Designing a minibinder against HndA

The target is the NADP-reducing hydrogenase subunit HndA from Anaerohalosphaera lusitana, possibly a single domain of it. The binder is a helical protein of 93 residues.

Target sequence: MFRRKKKLEITICMGSSCFSRGSRDSLEVLQKYLEEEGLEEKVDLRGALCMGNCKKGPNMVVSDEEYENVTPGTVVDIVKHHLERK

Starting binder sequence: SRERVRMTKEELIYVLGFLNRGKMSMRDSVMAVVEGLGMIEESDRKEVLRHMIRLLKKMKVKIAREFLRDLLRELRRENPKALKILEEVVREN

Backbone model:
């Protein structure tokens, strides 16, 4: 069975707790990375609440893998890891 | 980067952008706005709600009406001060 290529789904916690912990800074770094590398067509960036332990936020889900305490310094590496798996 | 105790008005406006682009569910968007209104400075609530109403006017009428109805219901329970401000903003427009 052969799957069609689809976008890498990234879901960012948009809760106030994650934002007060700096989630926006990581999101801005990620969006800039995607734009500079021409990757917007390969990624579907979405928002949600209560993706898990908000106290361990900022939280991000890439495909089915959860990432906690995501920072501007780690967010691009996480996404690169998933893009390179394929 | 720094951890902060409060959320900024710009951050909440950013969340509203995900609702407007269909990148966040209606339920999550309502709850994110309710939470955010409790986390931003009270003096910023009116400006944020004015921005929200402007965005809702650009959306399909049925979707905007459903969002506003759900938001009003949740604010009545969780943040009556913010509900009063939203009602004032709606009357201005």
């Amino acid at each position: 069975m052969f799957r069609r290529k689809k976008k890498l789904e990234i879901t960012i916690c948009m809760g106030s707790s994650c934002f007060s912990r700096g989630s926006r800074d990581s999101l801005e770094v990620l969006q800039k990375y995607l734009e500079e590398e021409g990757l917007e067509e390969k990624v579907d960036l979405r928002g949600a609440l209560c993706m898990g332990n908000c106290k361990k936020g900022p939280n991000m889900v890439v495909s089915d893998e959860e990432y906690e305490n995501v920072t501007p310094g780690t967010v691009v590496d996480i996404v690169k890891h998933h893009l390179e798996r394929k | 980067s720094r951890e902060r105790v409060r959320m900024t008005k710009e951050e909440l406006i950013y969340v509203l952008g995900f609702l407007n682009r269909g990148k966040m569910s209606m339920r999550d968007s309502v709850m994110a706005v309710v939470e955010g209104l409790g986390m931003i400075e009270e003096s910023d609530r009116k400006e944020v709600l004015r921005h929200m109403i402007r965005l809702l006017k650009k959306m399909k009428v049925k979707i905007a009406r459903e969002f506003l109805r759900d938001l009003l219901r949740e604010l009545r329970r969780e943040n009556p001060k913010a509900l009063k401000i939203l009602e004032e903003v709606v009357r201005e427009n």

The site on the target combines helical residues (S16, S17, F19, S20, R24, L27, Q31), a strand from D44 to A48, and loop residues M14, G15, L49 and M51. The starting binder covers it with its first two helices and the adjoining loops. All structures and outcomes here come from computation, and none from experiment.

Each mutant is built on the best design so far and compared with it. Mutations are always in the binder.

1. Problem: What does V to E at position 5, in the N-terminal loop, do to the starting design? Solution: The modelled interface improves. V5 only grazes target S20, and E5 makes no lasting contact. Nearby, however, binder E3 now rests against target S20 and R21 and forms a salt bridge with R21. The benefit may be indirect, arising from a shift in the loop. This mutant becomes the best design so far.

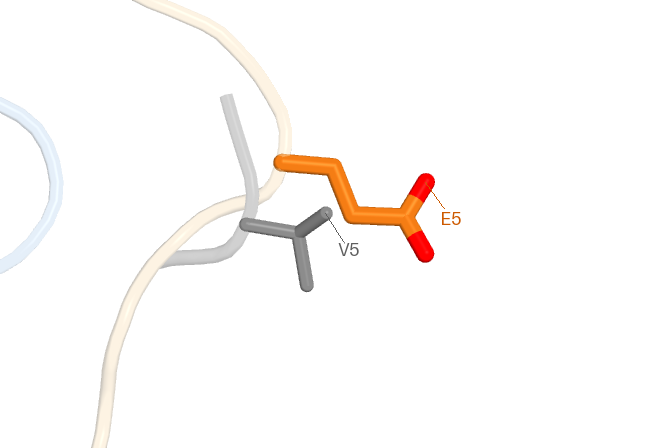
V to E at position 5, with no target residue near enough to draw; close-ups show the old side chain in gray, the new in orange and target residues in blue. The close-ups each come from a single predicted structure, whose polar contacts are dashed; some don't hold up in repeat predictions, and the text doesn't count them.

2. Problem: How does a mutant fare with three loop mutations, E to L at position 3, K to Q at position 23 and M to F at position 24? Solution: It scores far below the best design so far and cannot be placed reliably on the target. The mutations remove the charges that pair with target R21 and D44, and put a rigid ring where methionine lies against target M14, G47 and A48. Any of these could be responsible, and none is kept.

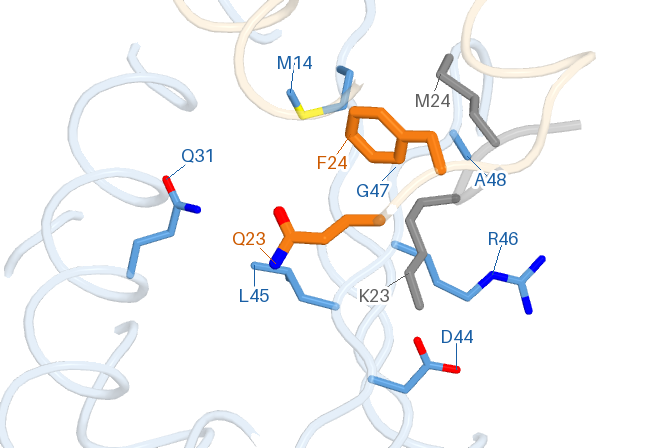
K to Q at position 23 and M to F at position 24, with target M14, Q31 and D44 to A48.

3. Problem: What follows from R to K at position 4, F to I at position 18 and K to R at position 23? Solution: Predicted binding is much weaker, and the binding mode becomes uncertain. Beforehand, binder R4 hydrogen-bonds to the backbone at target F19 and S20, F18 in helix 1 covers target M14 and L45 to G47, and K23 pairs with target D44. Both charges are preserved, so side-chain shape may be the issue, though the three effects cannot be separated. The mutant is dropped.

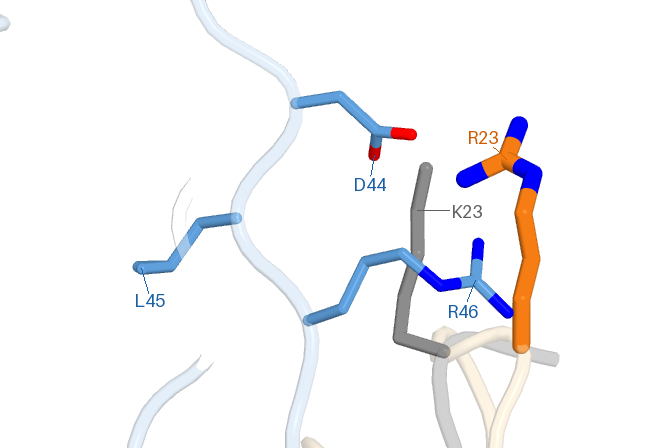
K to R at position 23, laid onto the earlier design's pose, with target D44, L45 and R46.

4. Problem: What is the effect of E to V at position 11 and F to H at position 18, in helix 1, with A to T at position 32, in helix 2? Solution: The modelled interface deteriorates sharply. H18 keeps target M14 but loses the strand contacts that phenylalanine makes. V11 retains target F19 and trades R24 for S16, while T32 touches target L49 as alanine does. Binder E10 gains a salt bridge to target R24, and E3 loses its contacts. The smaller, more polar ring at 18 is a plausible but untested cause. Nothing is carried forward.

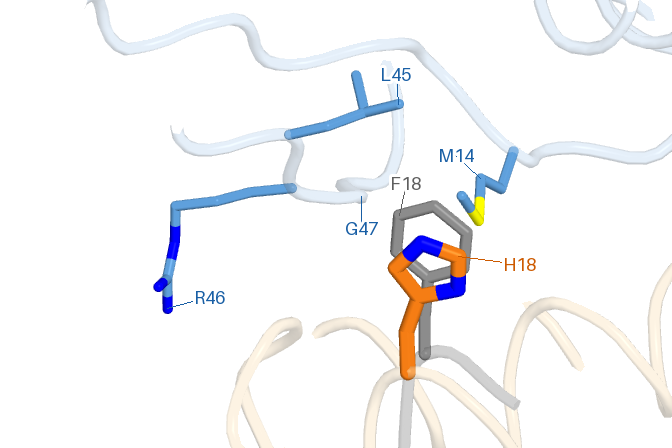
F to H at position 18, with target M14, L45, R46 and G47.

5. Problem: What happens with R to A at position 4, in the N-terminal loop? Solution: The mutant underperforms in silico. R4 lies against target S20 and hydrogen-bonds to the backbone of F19 and S20, whereas A4 has no persistent contact. Binder E3 also lets go of target S20 and R21. The arginine appears to help tether this loop, and it stays.

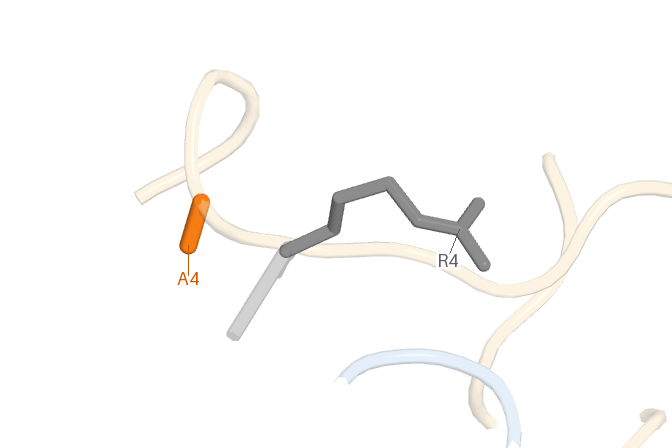
R to A at position 4, with the old binder laid onto the new pose and no target residue in range.

6. Problem: How does E to Q at position 11, in helix 1, compare? Solution: Predicted binding is stronger. E11 lies against target F19 and R24. Q11 keeps F19, leaves R24 and hydrogen-bonds to target S16 and the backbone of M14. An amide can donate hydrogen bonds as well as accept them, which may suit this spot. Binder F18 also reaches target L27. The contacts of binder E3 disappear, so they are evidently dispensable here. This is now the best design so far.

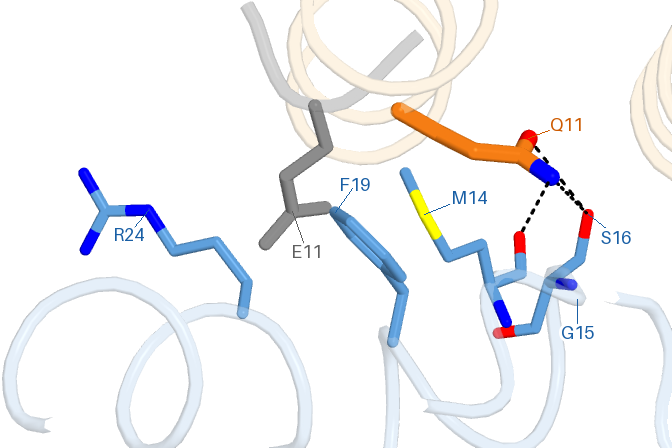
E to Q at position 11, with target M14, G15, S16, F19 and R24.

7. Problem: Does M to Q at position 31, in helix 2, make a difference? Solution: The mutant scores about level with the best design so far. Both side chains merely brush target L49, which probably explains why a polar group serves as well as a nonpolar one. M31 is retained.

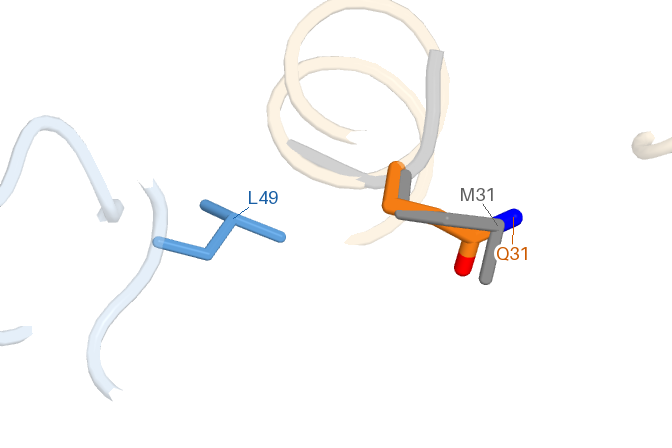
M to Q at position 31, with target L49.

8. Problem: What comes of V to M at position 15, M to L at position 24 and E to L at position 35? Solution: The mutant underperforms badly in silico, with no dependable placement on the target. Originally, binder V15 touches target M14, binder M24 fits against target M14, G47 and A48, and E35 in helix 2 hydrogen-bonds to the backbone of target S16. A leucine side chain cannot make that bond, and the other two mutations reshape the nonpolar surface. The cause remains unresolved, and all three are discarded.

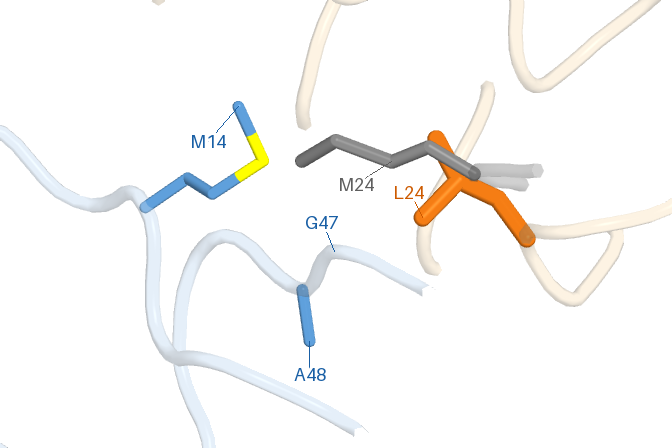
M to L at position 24, with target M14, G47 and A48.

9. Problem: What does R to K at position 2, near the N-terminus, change? Solution: Predicted binding is essentially unchanged. Neither residue holds on to the target, and the positive charge is conserved. R2 remains.

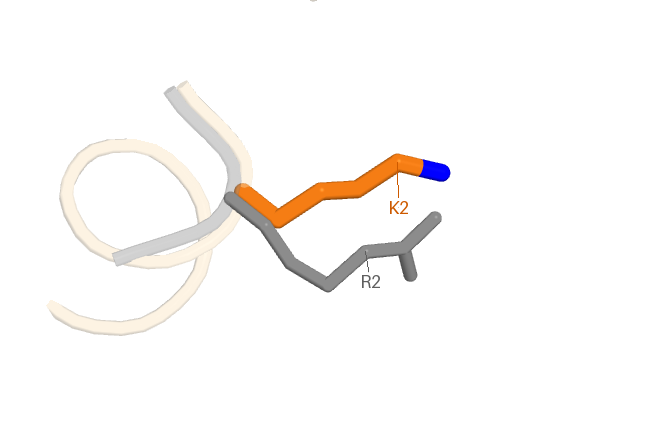
R to K at position 2, with no target residue close enough to show.

10. Problem: How does M to V at position 24, between helices 1 and 2, fare alone? Solution: Predicted binding is far weaker, and the model no longer settles on a trustworthy pose. Methionine's long, flexible chain lies over target M14, G47 and A48, a fit that short, branched valine probably cannot reproduce. The mutants carrying phenylalanine or leucine here are consistent with a need for that shape, although they have other mutations too. M24 stays.

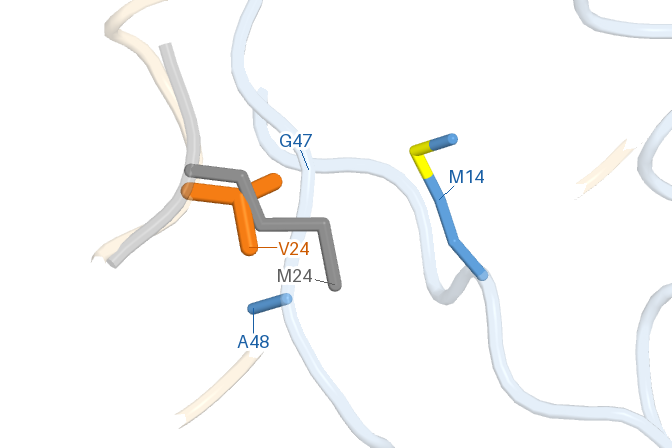
M to V at position 24, laid onto the earlier design's pose, with target M14, G47 and A48.

11. Problem: What results from Q to D at position 11 and Y to I at position 14, in helix 1, with I to V at position 85, in helix 5? Solution: The mutant outperforms the best design so far in silico. D11 gives up glutamine's hydrogen bonds, keeps target F19 and forms a salt bridge with target R24. I14 touches the same target residues as tyrosine: M14, F19, R24 and L27. Position 85 makes no regular contact either way. The charge pair and the more compact nonpolar side chain could both help, but this mutant cannot divide the credit. All three mutations are carried forward.

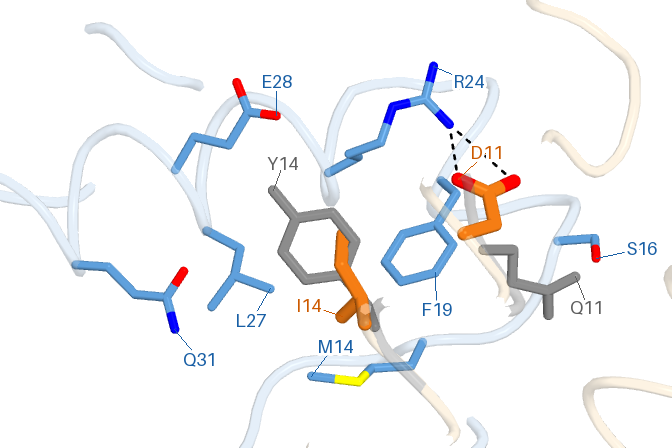
Q to D at position 11 and Y to I at position 14, with target M14, S16, F19, R24, L27, E28 and Q31.

12. Problem: What is the outcome of D to N at position 28, in helix 2? Solution: The modelled interface deteriorates. D28 sits against target A48 and L49 and hydrogen-bonds to the L49 backbone. N28 still touches L49 but loses the bond and A48, perhaps because an amide is a weaker acceptor than a carboxylate. Binder I14 also loses target M14. New links from binder E3 to target R21 and from binder E5 to target S20 do not compensate, so D28 is kept.

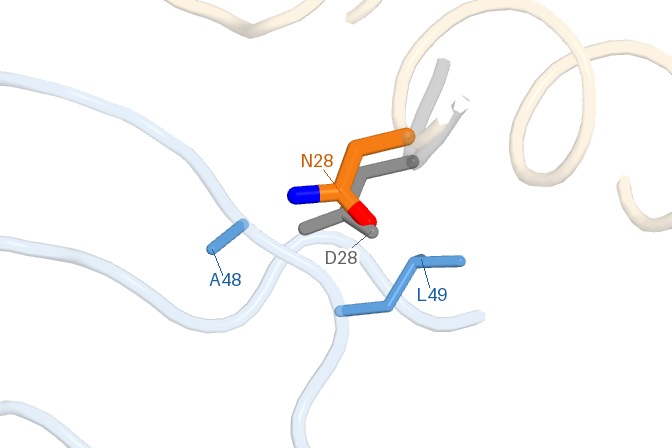
D to N at position 28, with target A48 and L49.

13. Problem: Does E to D at position 5, in the N-terminal loop, matter? Solution: The mutant performs about the same in silico. E5 at this stage only skims target S20, and the shorter D5 has no stable contact. Either acid seems acceptable at this edge of the site, and E5 stays.

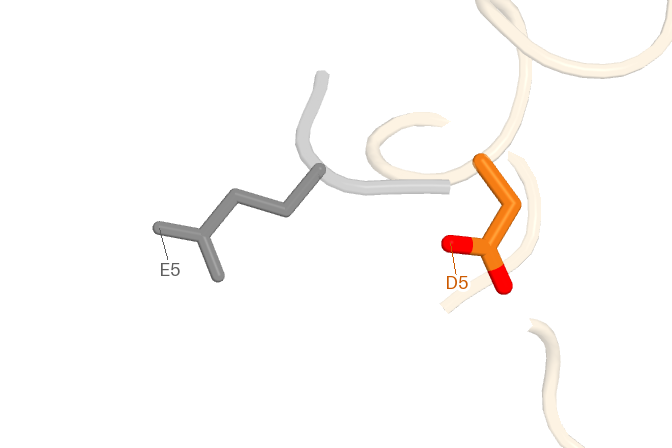
E to D at position 5, with the old binder laid onto the new pose and no target residue within reach.

14. Problem: What happens with I to Y at position 14, restoring the starting residue? Solution: The mutant scores far below the best design so far. Y14 gains a hydrogen bond to target Q31 and a contact with target E28, but loses target M14. Binder F18 also loses target L27, and binder D28 loses target A48. The larger ring seems to disturb the fit of its neighbours. This single mutation shows that isoleucine is preferred, at least alongside D11, and I14 is retained.

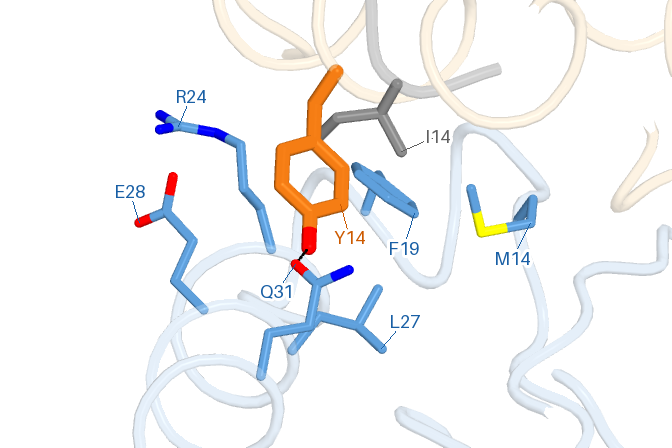
I to Y at position 14, with target M14, F19, R24, L27, E28 and Q31.

15. Problem: What is the combined effect of M to R at position 7, G to A at position 36 and E to D at position 74? Solution: The modelled interface is about as good as before. Loop residue M7 has only a glancing contact with target S16, which R7 lacks. Position 36, in helix 2, grazes S16 in both forms, and position 74, in helix 4, does not engage the target. Binder M31 settles against target L49 without evident benefit. These positions appear peripheral, and the mutations are not adopted.

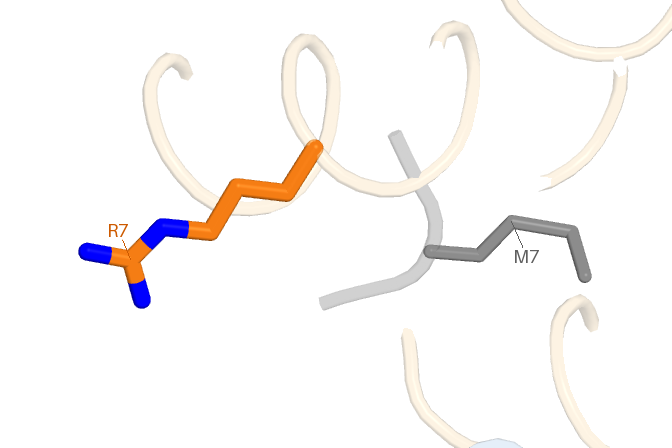
M to R at position 7, with the old binder laid onto the new pose and no target residue near enough to draw.

16. Problem: How does D to P at position 11, in helix 1, turn out? Solution: Predicted binding is weaker. P11 still touches target F19 but cannot form the salt bridge with target R24, which binder E10 takes up instead. Proline offers neither aspartate's charge nor glutamine's hydrogen bonds, and it may also strain the helix. D11 stays.

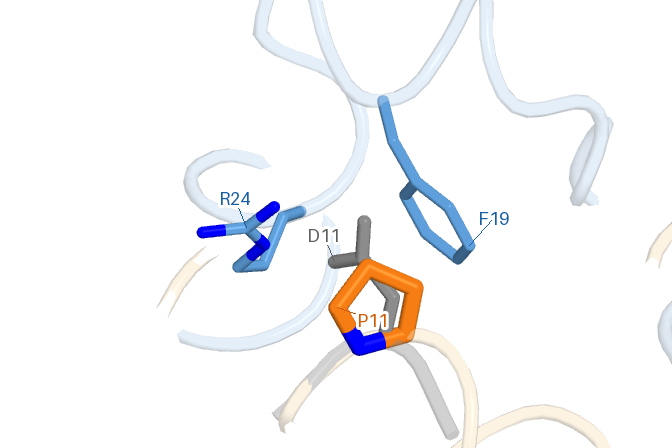
D to P at position 11, with target F19 and R24.

17. Problem: What does F to Y at position 18, in helix 1, do? Solution: The two designs score about equally. Y18 preserves the ring's contacts with target M14, L27, L45 and R46 and adds a hydrogen bond to target Q31. That bond brings no clear gain, possibly because the hydroxyl must give up water to make it. F18 is kept.

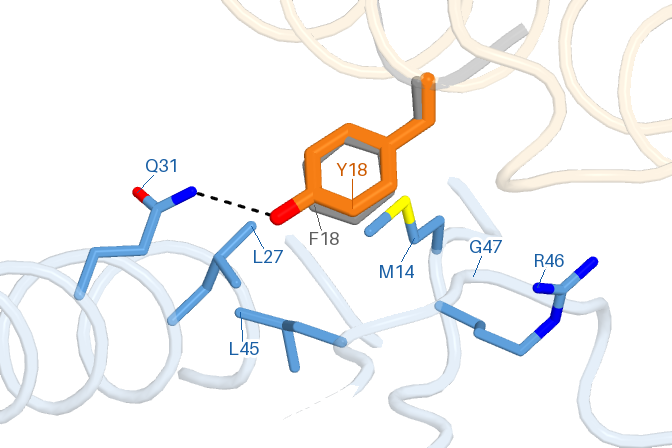
F to Y at position 18, with target M14, L27, Q31, L45, R46 and G47.

The best design overall is mutant 11. Relative to the start, it carries V to E at position 5, E to D at position 11, Y to I at position 14 and I to V at position 85. It scores far above the starting design, and its interface is predicted with confidence.

Final binder sequence: SRERERMTKEDLIIVLGFLNRGKMSMRDSVMAVVEGLGMIEESDRKEVLRHMIRLLKKMKVKIAREFLRDLLRELRRENPKALKVLEEVVREN

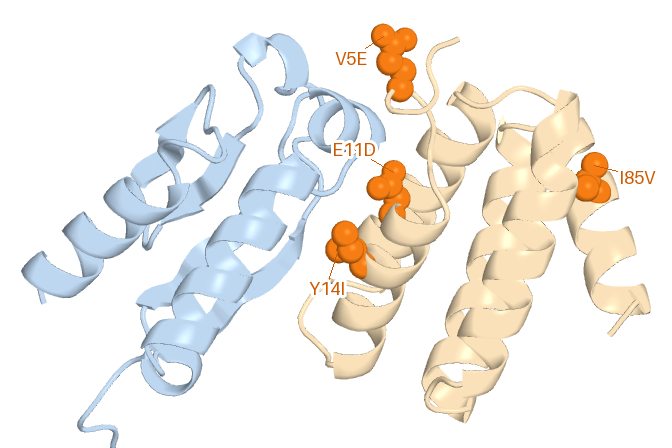
The whole final complex, with the target in pale blue, the binder in pale orange and the side chains that differ from the start as orange spheres.

For this target, the predictions favor a closely fitted nonpolar centre around target M14, F19 and L27. That means compact isoleucine at binder position 14, a phenylalanine or tyrosine ring at 18, and flexible methionine at 24, lying over target G47 and A48. Binder V15 adds contact with target F19.

Around that centre, they favor well-placed polar groups. Position 11 does well with aspartate paired to target R24, or earlier with glutamine bonded to target S16 and the M14 backbone. Position 28 prefers aspartate for the backbone of target L49, and position 4 prefers arginine to alanine. Binder K23 pairs with target D44 and binder E35 bonds to target S16 and S17, though neither is tested alone. An acid at position 5 appears helpful, while positions 2 and 31 tolerate the substitutions tried.

The predictions argue against valine at 24, tyrosine at 14 alongside D11, proline at 11 and asparagine at 28. They also give little reason to pursue a hydrogen bond to target Q31, which brings no clear gain from position 18 and accompanies a poorer fit from position 14.